# Nanobody design against a GIY-YIG domain-containing protein

Target, a GIY-YIG domain-containing protein from Pseudomonadota (possibly one domain of it): MANEDRIIAVYMMANRKQGALYTGVTSHLVQRVWQHREGIFGGFTQKYGCKTLVWYELHDEISTAIAREKSLKSYRRKNKINLITERNPDWKDLWFEITG

Starting nanobody, numbered sequentially along the chain: QVQLVETGGGLVQAGGSLRLSCAASGRTSSRYLMAWFRQAPGTEREFVALITSKGNTFYADSVKGRFVISRDNDKNMAYLQMNSLKSEDTAIYYCGARDLYSSGSFLRAEGYSYWGQGTQVTVSS

All structures and effects of sequence changes described here were inferred from computer predictions rather than measured.

## Step 1: F106W

Judged against the parent (the best design so far, here the starting nanobody), F106W conferred greatly diminished predicted binding. F106, in the binder's CDR3, had packed against target I7, Y56, L58 and I98, a largely hydrophobic cluster. The tryptophan variant could not be placed reliably on the target, suggesting that the larger indole ring did not fit there.

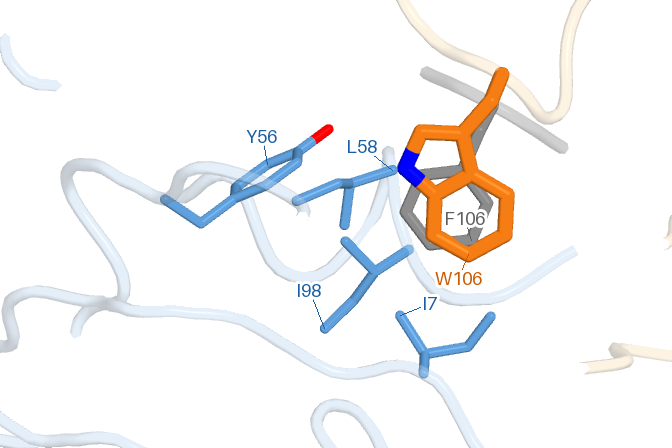
F106W beside target I7, Y56, L58 and I98, with the old side chain in gray, the new one in orange and target residues in blue. Each close-up shows one of several predicted models, with close polar atoms joined by dashes; some don't hold up in repeat predictions, and the text doesn't count them.

## Step 2: F106L

Carrying F106L, the binder formed a modelled interaction far weaker than the parent's. No dependable binding mode emerged. Leucine kept the hydrophobic character but was smaller and lacked a flat ring, so it probably could not span the cluster from target I7 to I98.

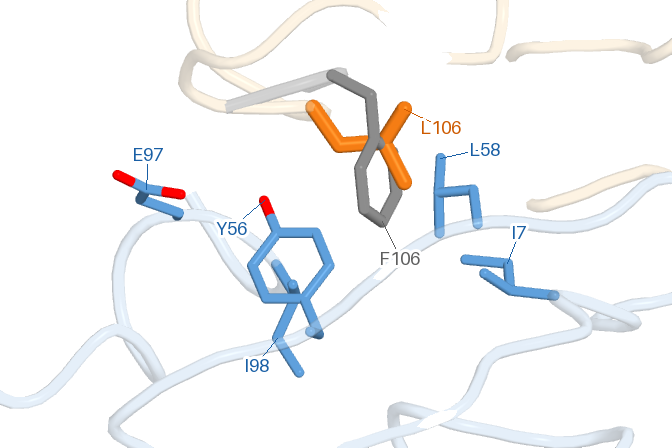
F106L beside target I7, Y56, L58, E97 and I98.

## Step 3: T52V

Relative to the parent, T52V seemed to strongly disfavor formation of the predicted complex. The binder's T52, in CDR2, had only grazed target D60, too little contact to explain why the variant's placement became uncertain. Valine has nearly the same shape as threonine, which pointed to a role for the hydroxyl, perhaps as a polar neighbor for the aspartate.

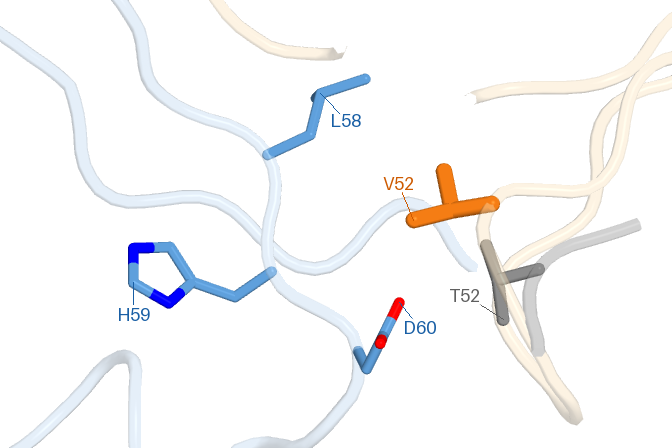
T52V beside target L58, H59 and D60.

## Step 4: L107A

I'd call L107A a heavy loser for predicted binding. The binder's L107, in CDR3, had rested against I98, T99 and G100 at the target's C-terminal end, and the alanine variant found no convincing position. A lone methyl group probably left too little nonpolar surface to cover that patch.

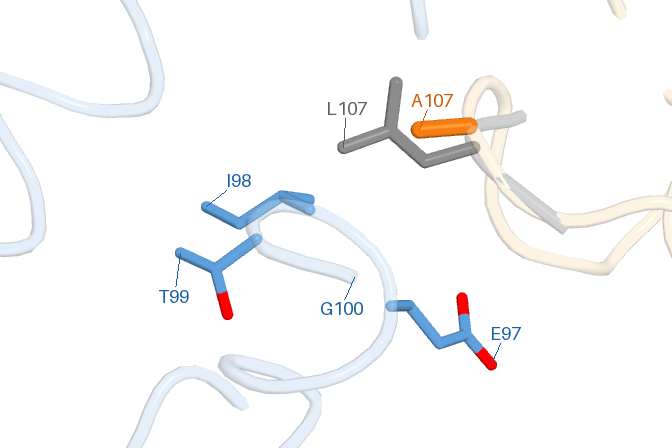
L107A, laid onto the parent's pose, beside target E97, I98, T99 and G100.

## Step 5: Y32D+S103P

Y32D+S103P was expected to improve binding, and this variant became the parent. Binder position 32, in CDR1, made no consistent target contact before or after. In CDR3, S103 had packed against target R87, a contact that proline gave up.

Meanwhile, CDR2 engaged target D60 more closely, gaining packing from T52 and hydrogen bonds from N56 and the K54 backbone. Binder T57 lost its backbone bonds to target N3 and D5, and binder Y59 left target E4. Proline may have stiffened CDR3, or aspartate may have shifted the neighboring loops, but neither change was tested alone.

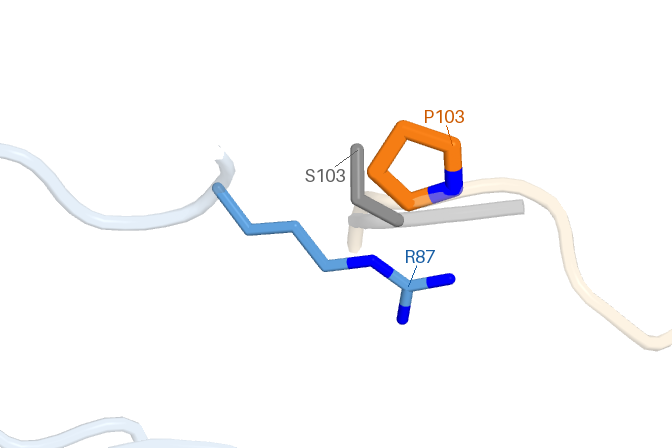
S103P beside target R87.

## Step 6: F58L

The predicted effect of F58L was an increase in binding, and the change was carried forward. The binder's F58, in CDR2, had packed against target D5, I7 and V30. Leucine kept D5 and I7 and exchanged V30 for M1.

Binder N56 lost its packing on target R6, while binder T57 and Y59 lost backbone hydrogen bonds to target R6 and D5, respectively. The contacts therefore did not readily explain the gain, although a smaller side chain may have sat more easily against the target's N-terminal segment.

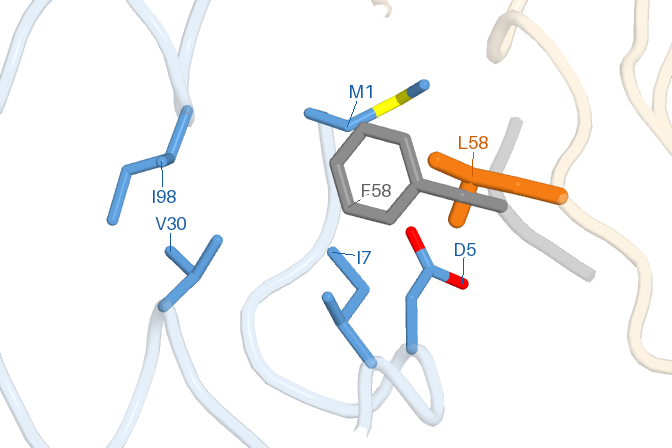
F58L beside target M1, D5, I7, V30 and I98.

## Step 7: G104P

Compared with the parent, G104P sharply diminished computed binding. The backbone of the binder's G104, in CDR3, had hydrogen-bonded to target Y56, and the proline variant had no well-defined pose. Proline adds bulk, restricts the backbone and removes its amide hydrogen, any of which could have disturbed that close approach.

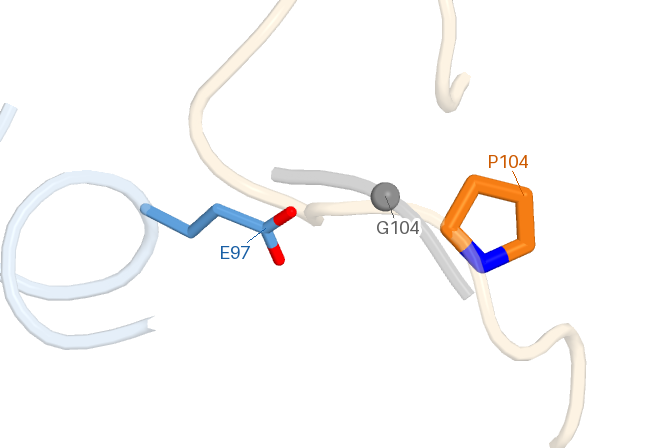
G104P beside target E97.

## Step 8: S102A

With S102A, the binder's predicted interaction roughly matched the parent's, and the parent was retained. Serine and alanine at this CDR3 position both only brushed target R87, so the hydroxyl appeared to contribute little. Elsewhere, binder S105 gained a backbone hydrogen bond to target E97, and binder N56 lost its hydrogen bond to target R6.

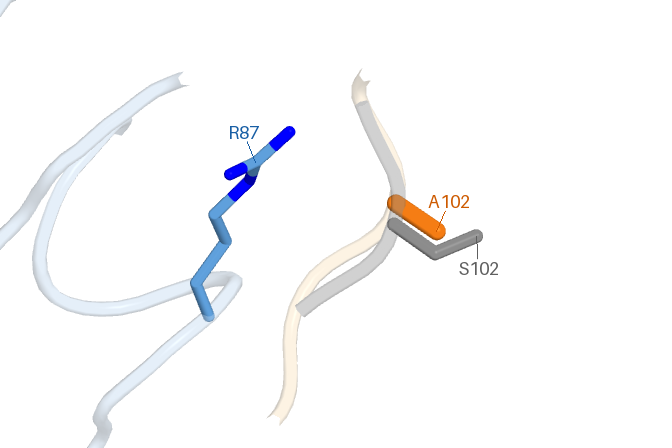
S102A beside target R87.

## Step 9: T52N

In the prediction, T52N appeared to disfavor the complex heavily. In this parent, the binder's T52 both packed against target D60 and hydrogen-bonded to it, whereas the asparagine variant could not be docked with confidence. Asparagine can also donate hydrogen bonds, but its polar group sits farther out. Together with T52V, this suggested that the site needed both threonine's compact shape and its hydroxyl.

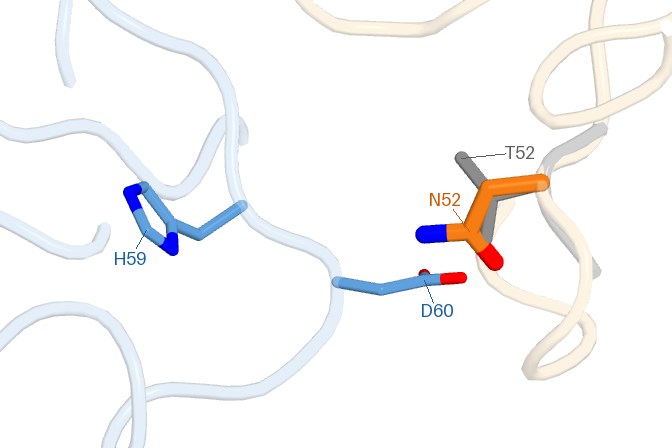
T52N, laid onto the parent's pose, beside target H59 and D60.

## Step 10: F106I

I'd count F106I as a major loss for modelled binding. Isoleucine held on to target L58 but lost phenylalanine's contacts with target I7, Y56 and I98. Binder T52 also stopped packing on target D60. Binder N56, T57 and Y59 regained contacts with target R6 and D5, evidently without compensating. With tryptophan and leucine also disfavored, the cluster seemed to select for the size and shape of a phenyl ring.

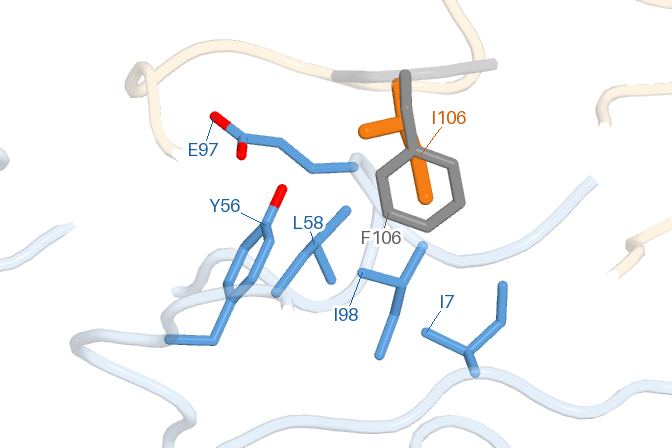
F106I beside target I7, Y56, L58, E97 and I98.

## Step 11: L107V

L107V was expected to strengthen binding, and it joined the parent. Leucine had touched target M1, I98, T99 and G100, while valine kept only I98 and T99. In CDR2, binder N56 recovered its packing on target R6, and binder T57 its backbone hydrogen bond to the same residue.

A compact branched side chain may have covered the essential patch while letting the target's N-terminal segment settle against CDR2. Alanine, tried on an earlier parent, had presumably removed too much.

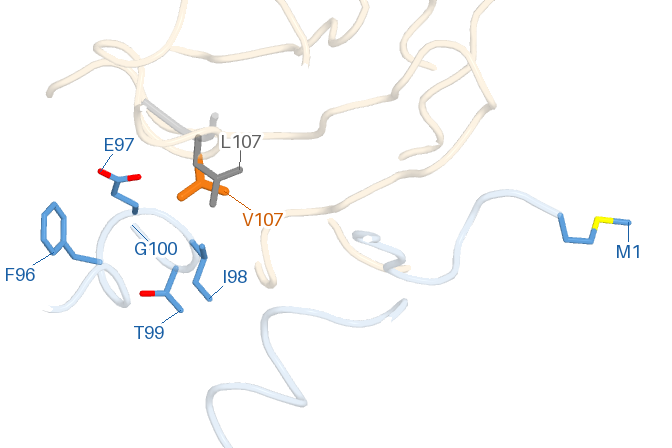
L107V beside target M1, F96, E97, I98, T99 and G100.

## Step 12: L58I+G104F

For L58I+G104F, the computed change in binding was a large decrease. The binder's L58 had packed against target D5 and I7, and its G104 had made the backbone bond to target Y56. The double variant gave no trustworthy complex. Replacing glycine with a bulky ring was a plausible cause, given G104P, but the effect of isoleucine could not be separated from it.

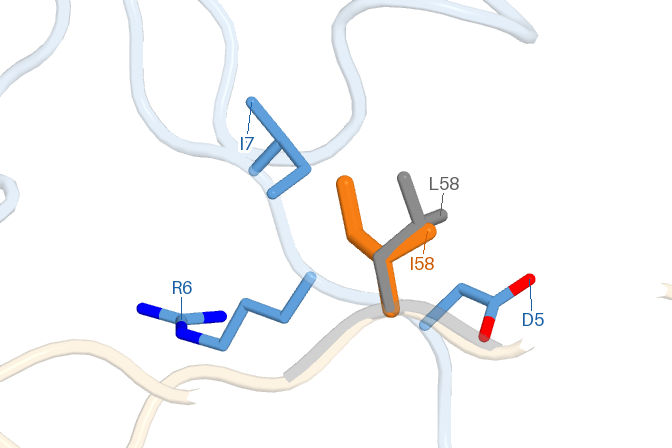
L58I, laid onto the parent's pose, beside target D5, R6 and I7.

## Step 13: S102A

Judged against the updated parent, S102A again conferred essentially no change in predicted binding, and it was not kept. This time neither serine nor alanine made a lasting contact with the target. The agreement across two backgrounds suggested that this part of CDR3 could take either small side chain.

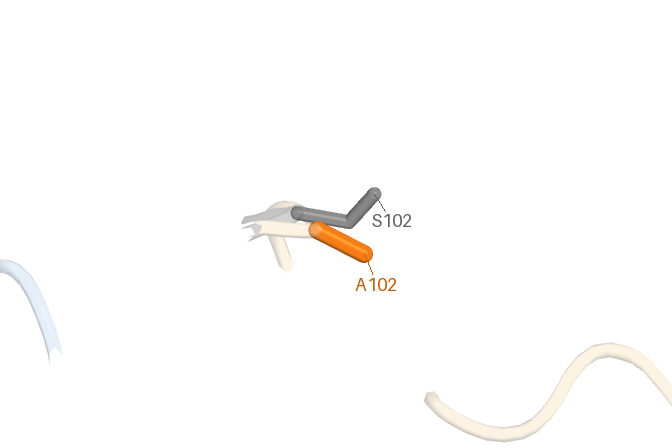
S102A, with no target residue close enough to be drawn.

## Step 14: G104Y

Carrying G104Y, the binder made a weaker modelled interaction than the parent did. The backbone hydrogen bond to target Y56 disappeared, and the new tyrosine made only glancing contact with that residue. The drop was smaller than with proline, but both results fitted the idea that glycine's flexibility and lack of a side chain let the loop reach the target.

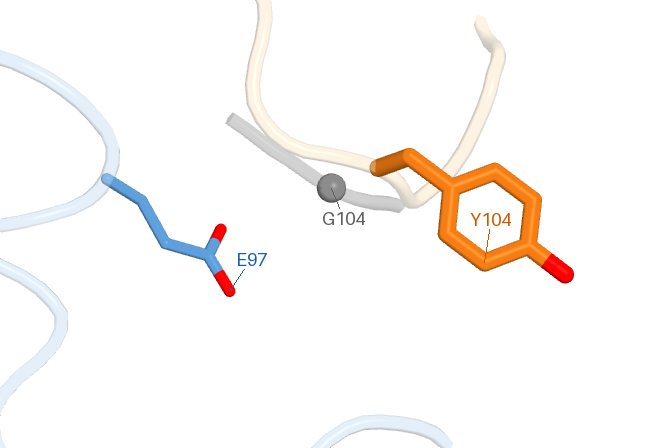
G104Y beside target E97.

## Step 15: T52Y+S105L

Relative to the parent, T52Y+S105L seemed to work strongly against the predicted complex. Binder T52 had hydrogen-bonded to target D60, while binder S105, in CDR3, had packed against target E97 and bonded to its backbone. The variant had no reliable placement. Both changes replaced a small hydroxyl-bearing residue with a bulkier one, and either could have been responsible.

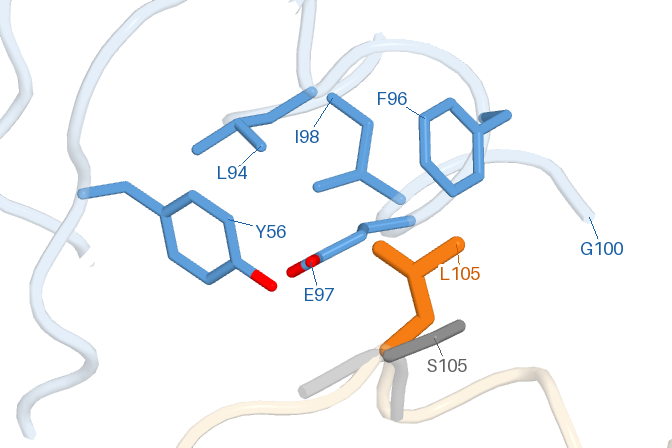
S105L, laid onto the parent's pose, beside target Y56, L94, F96, E97, I98 and G100.

## Step 16: L58H

I'd call L58H about neutral for predicted binding, so leucine stayed. Histidine at binder position 58 preserved the packing against target D5 and I7 and added a hydrogen bond to D5. The new bond brought no clear benefit, perhaps because it only offset the cost of taking polar groups out of water.

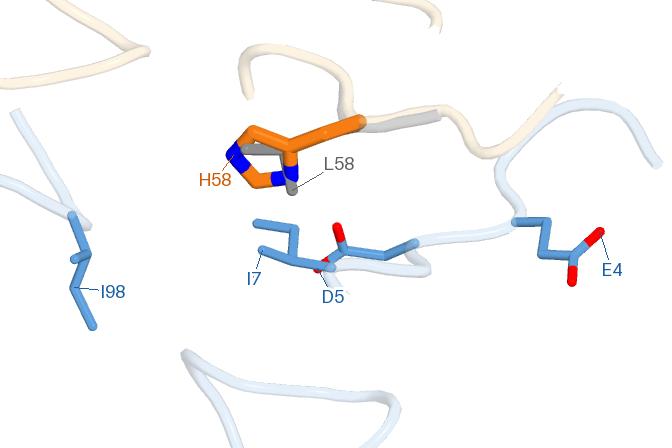
L58H beside target E4, D5, I7 and I98.

## Step 17: T52N+N56W

T52N+N56W was expected to weaken binding severely. Binder T52 had bonded to target D60, and binder N56 had bridged target R6 and D60 with hydrogen bonds while packing on R6. The variant's binding mode was unresolved. Tryptophan would be unlikely to reproduce that bridge, but T52N alone had already caused a large predicted loss, so this step revealed little about N56W itself.

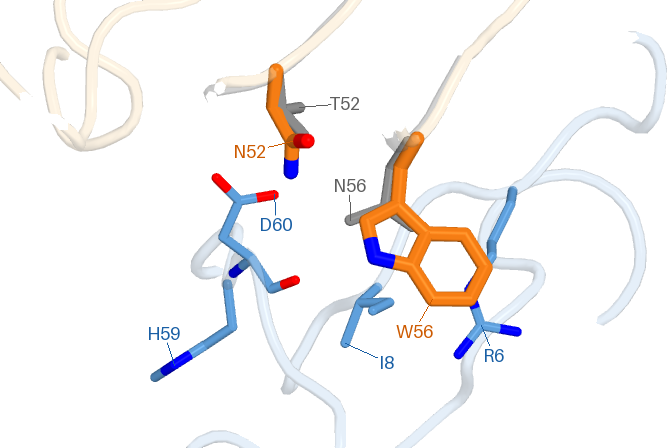
T52N+N56W, laid onto the parent's pose, beside target R6, I8, H59 and D60.

## Step 18: L50Y+L100G

The predicted result of L50Y+L100G was a steep decrease in binding. Binder L50, in CDR2, had made only marginal contact with target I7, whereas binder L100, in CDR3, had packed across target L58, H59 and D60. No credible pose remained. Glycine removed that packing side chain and tyrosine may have crowded the interface, but their effects were not separated.

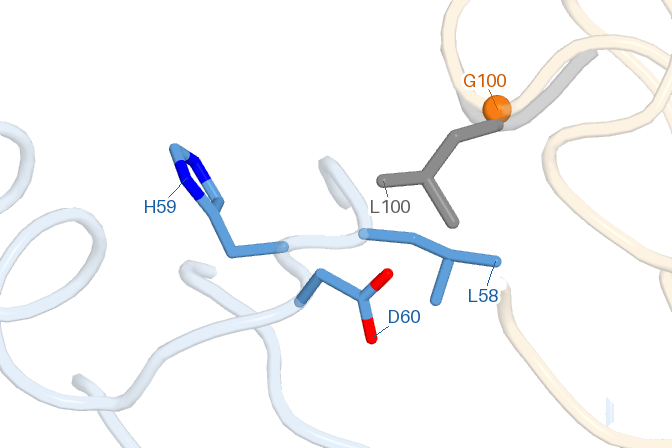
L100G, laid onto the parent's pose, beside target L58, H59 and D60.

## The resulting design

The best design came from step 11 and carried Y32D+F58L+S103P+L107V. Its predicted binding was far better than that of the starting nanobody, and its interface was modelled with confidence.

Final sequence: QVQLVETGGGLVQAGGSLRLSCAASGRTSSRDLMAWFRQAPGTEREFVALITSKGNTLYADSVKGRFVISRDNDKNMAYLQMNSLKSEDTAIYYCGARDLYSPGSFVRAEGYSYWGQGTQVTVSS

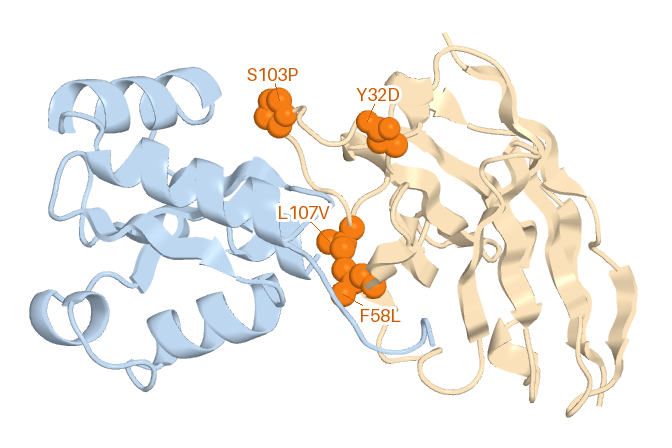
The final complex, with the target in pale blue, the binder in pale orange and the side chains that differ from the start as orange spheres.

## What the target wants from a binder

In CDR3, the predictions favored phenylalanine at binder position 106, against target I7, Y56, L58 and I98. Beside it, they favored glycine at 104 for the backbone bond to target Y56, and valine at 107 to cover target I98 and T99.

In CDR2, they favored threonine at 52, within a polar network in which binder S53, K54 and N56 also hydrogen-bonded to target D60. At binder position 58, leucine or histidine suited target D5 and I7.

Other contacts in the final model were less directly tested. Binder K54 and framework K64 formed salt bridges with target E61 and D5, respectively, and binder N56, T57 and Y59 held the target's N-terminal segment. Binder L100 packed on target L58, H59 and D60, binder Y101 bonded through its backbone to target R87, and binder S105 bonded to the backbone of target E97. Binder D32 and P103 were supported only as a pair, while position 102 accepted serine or alanine.

The predictions argued against replacing binder F106, T52 or G104, even with a close analogue, and against trimming position 107 to alanine. Overall, they favored a closely fitted hydrophobic center in CDR3 alongside polar CDR2 residues facing the target's acidic loops, with little sign that extra bulk would help.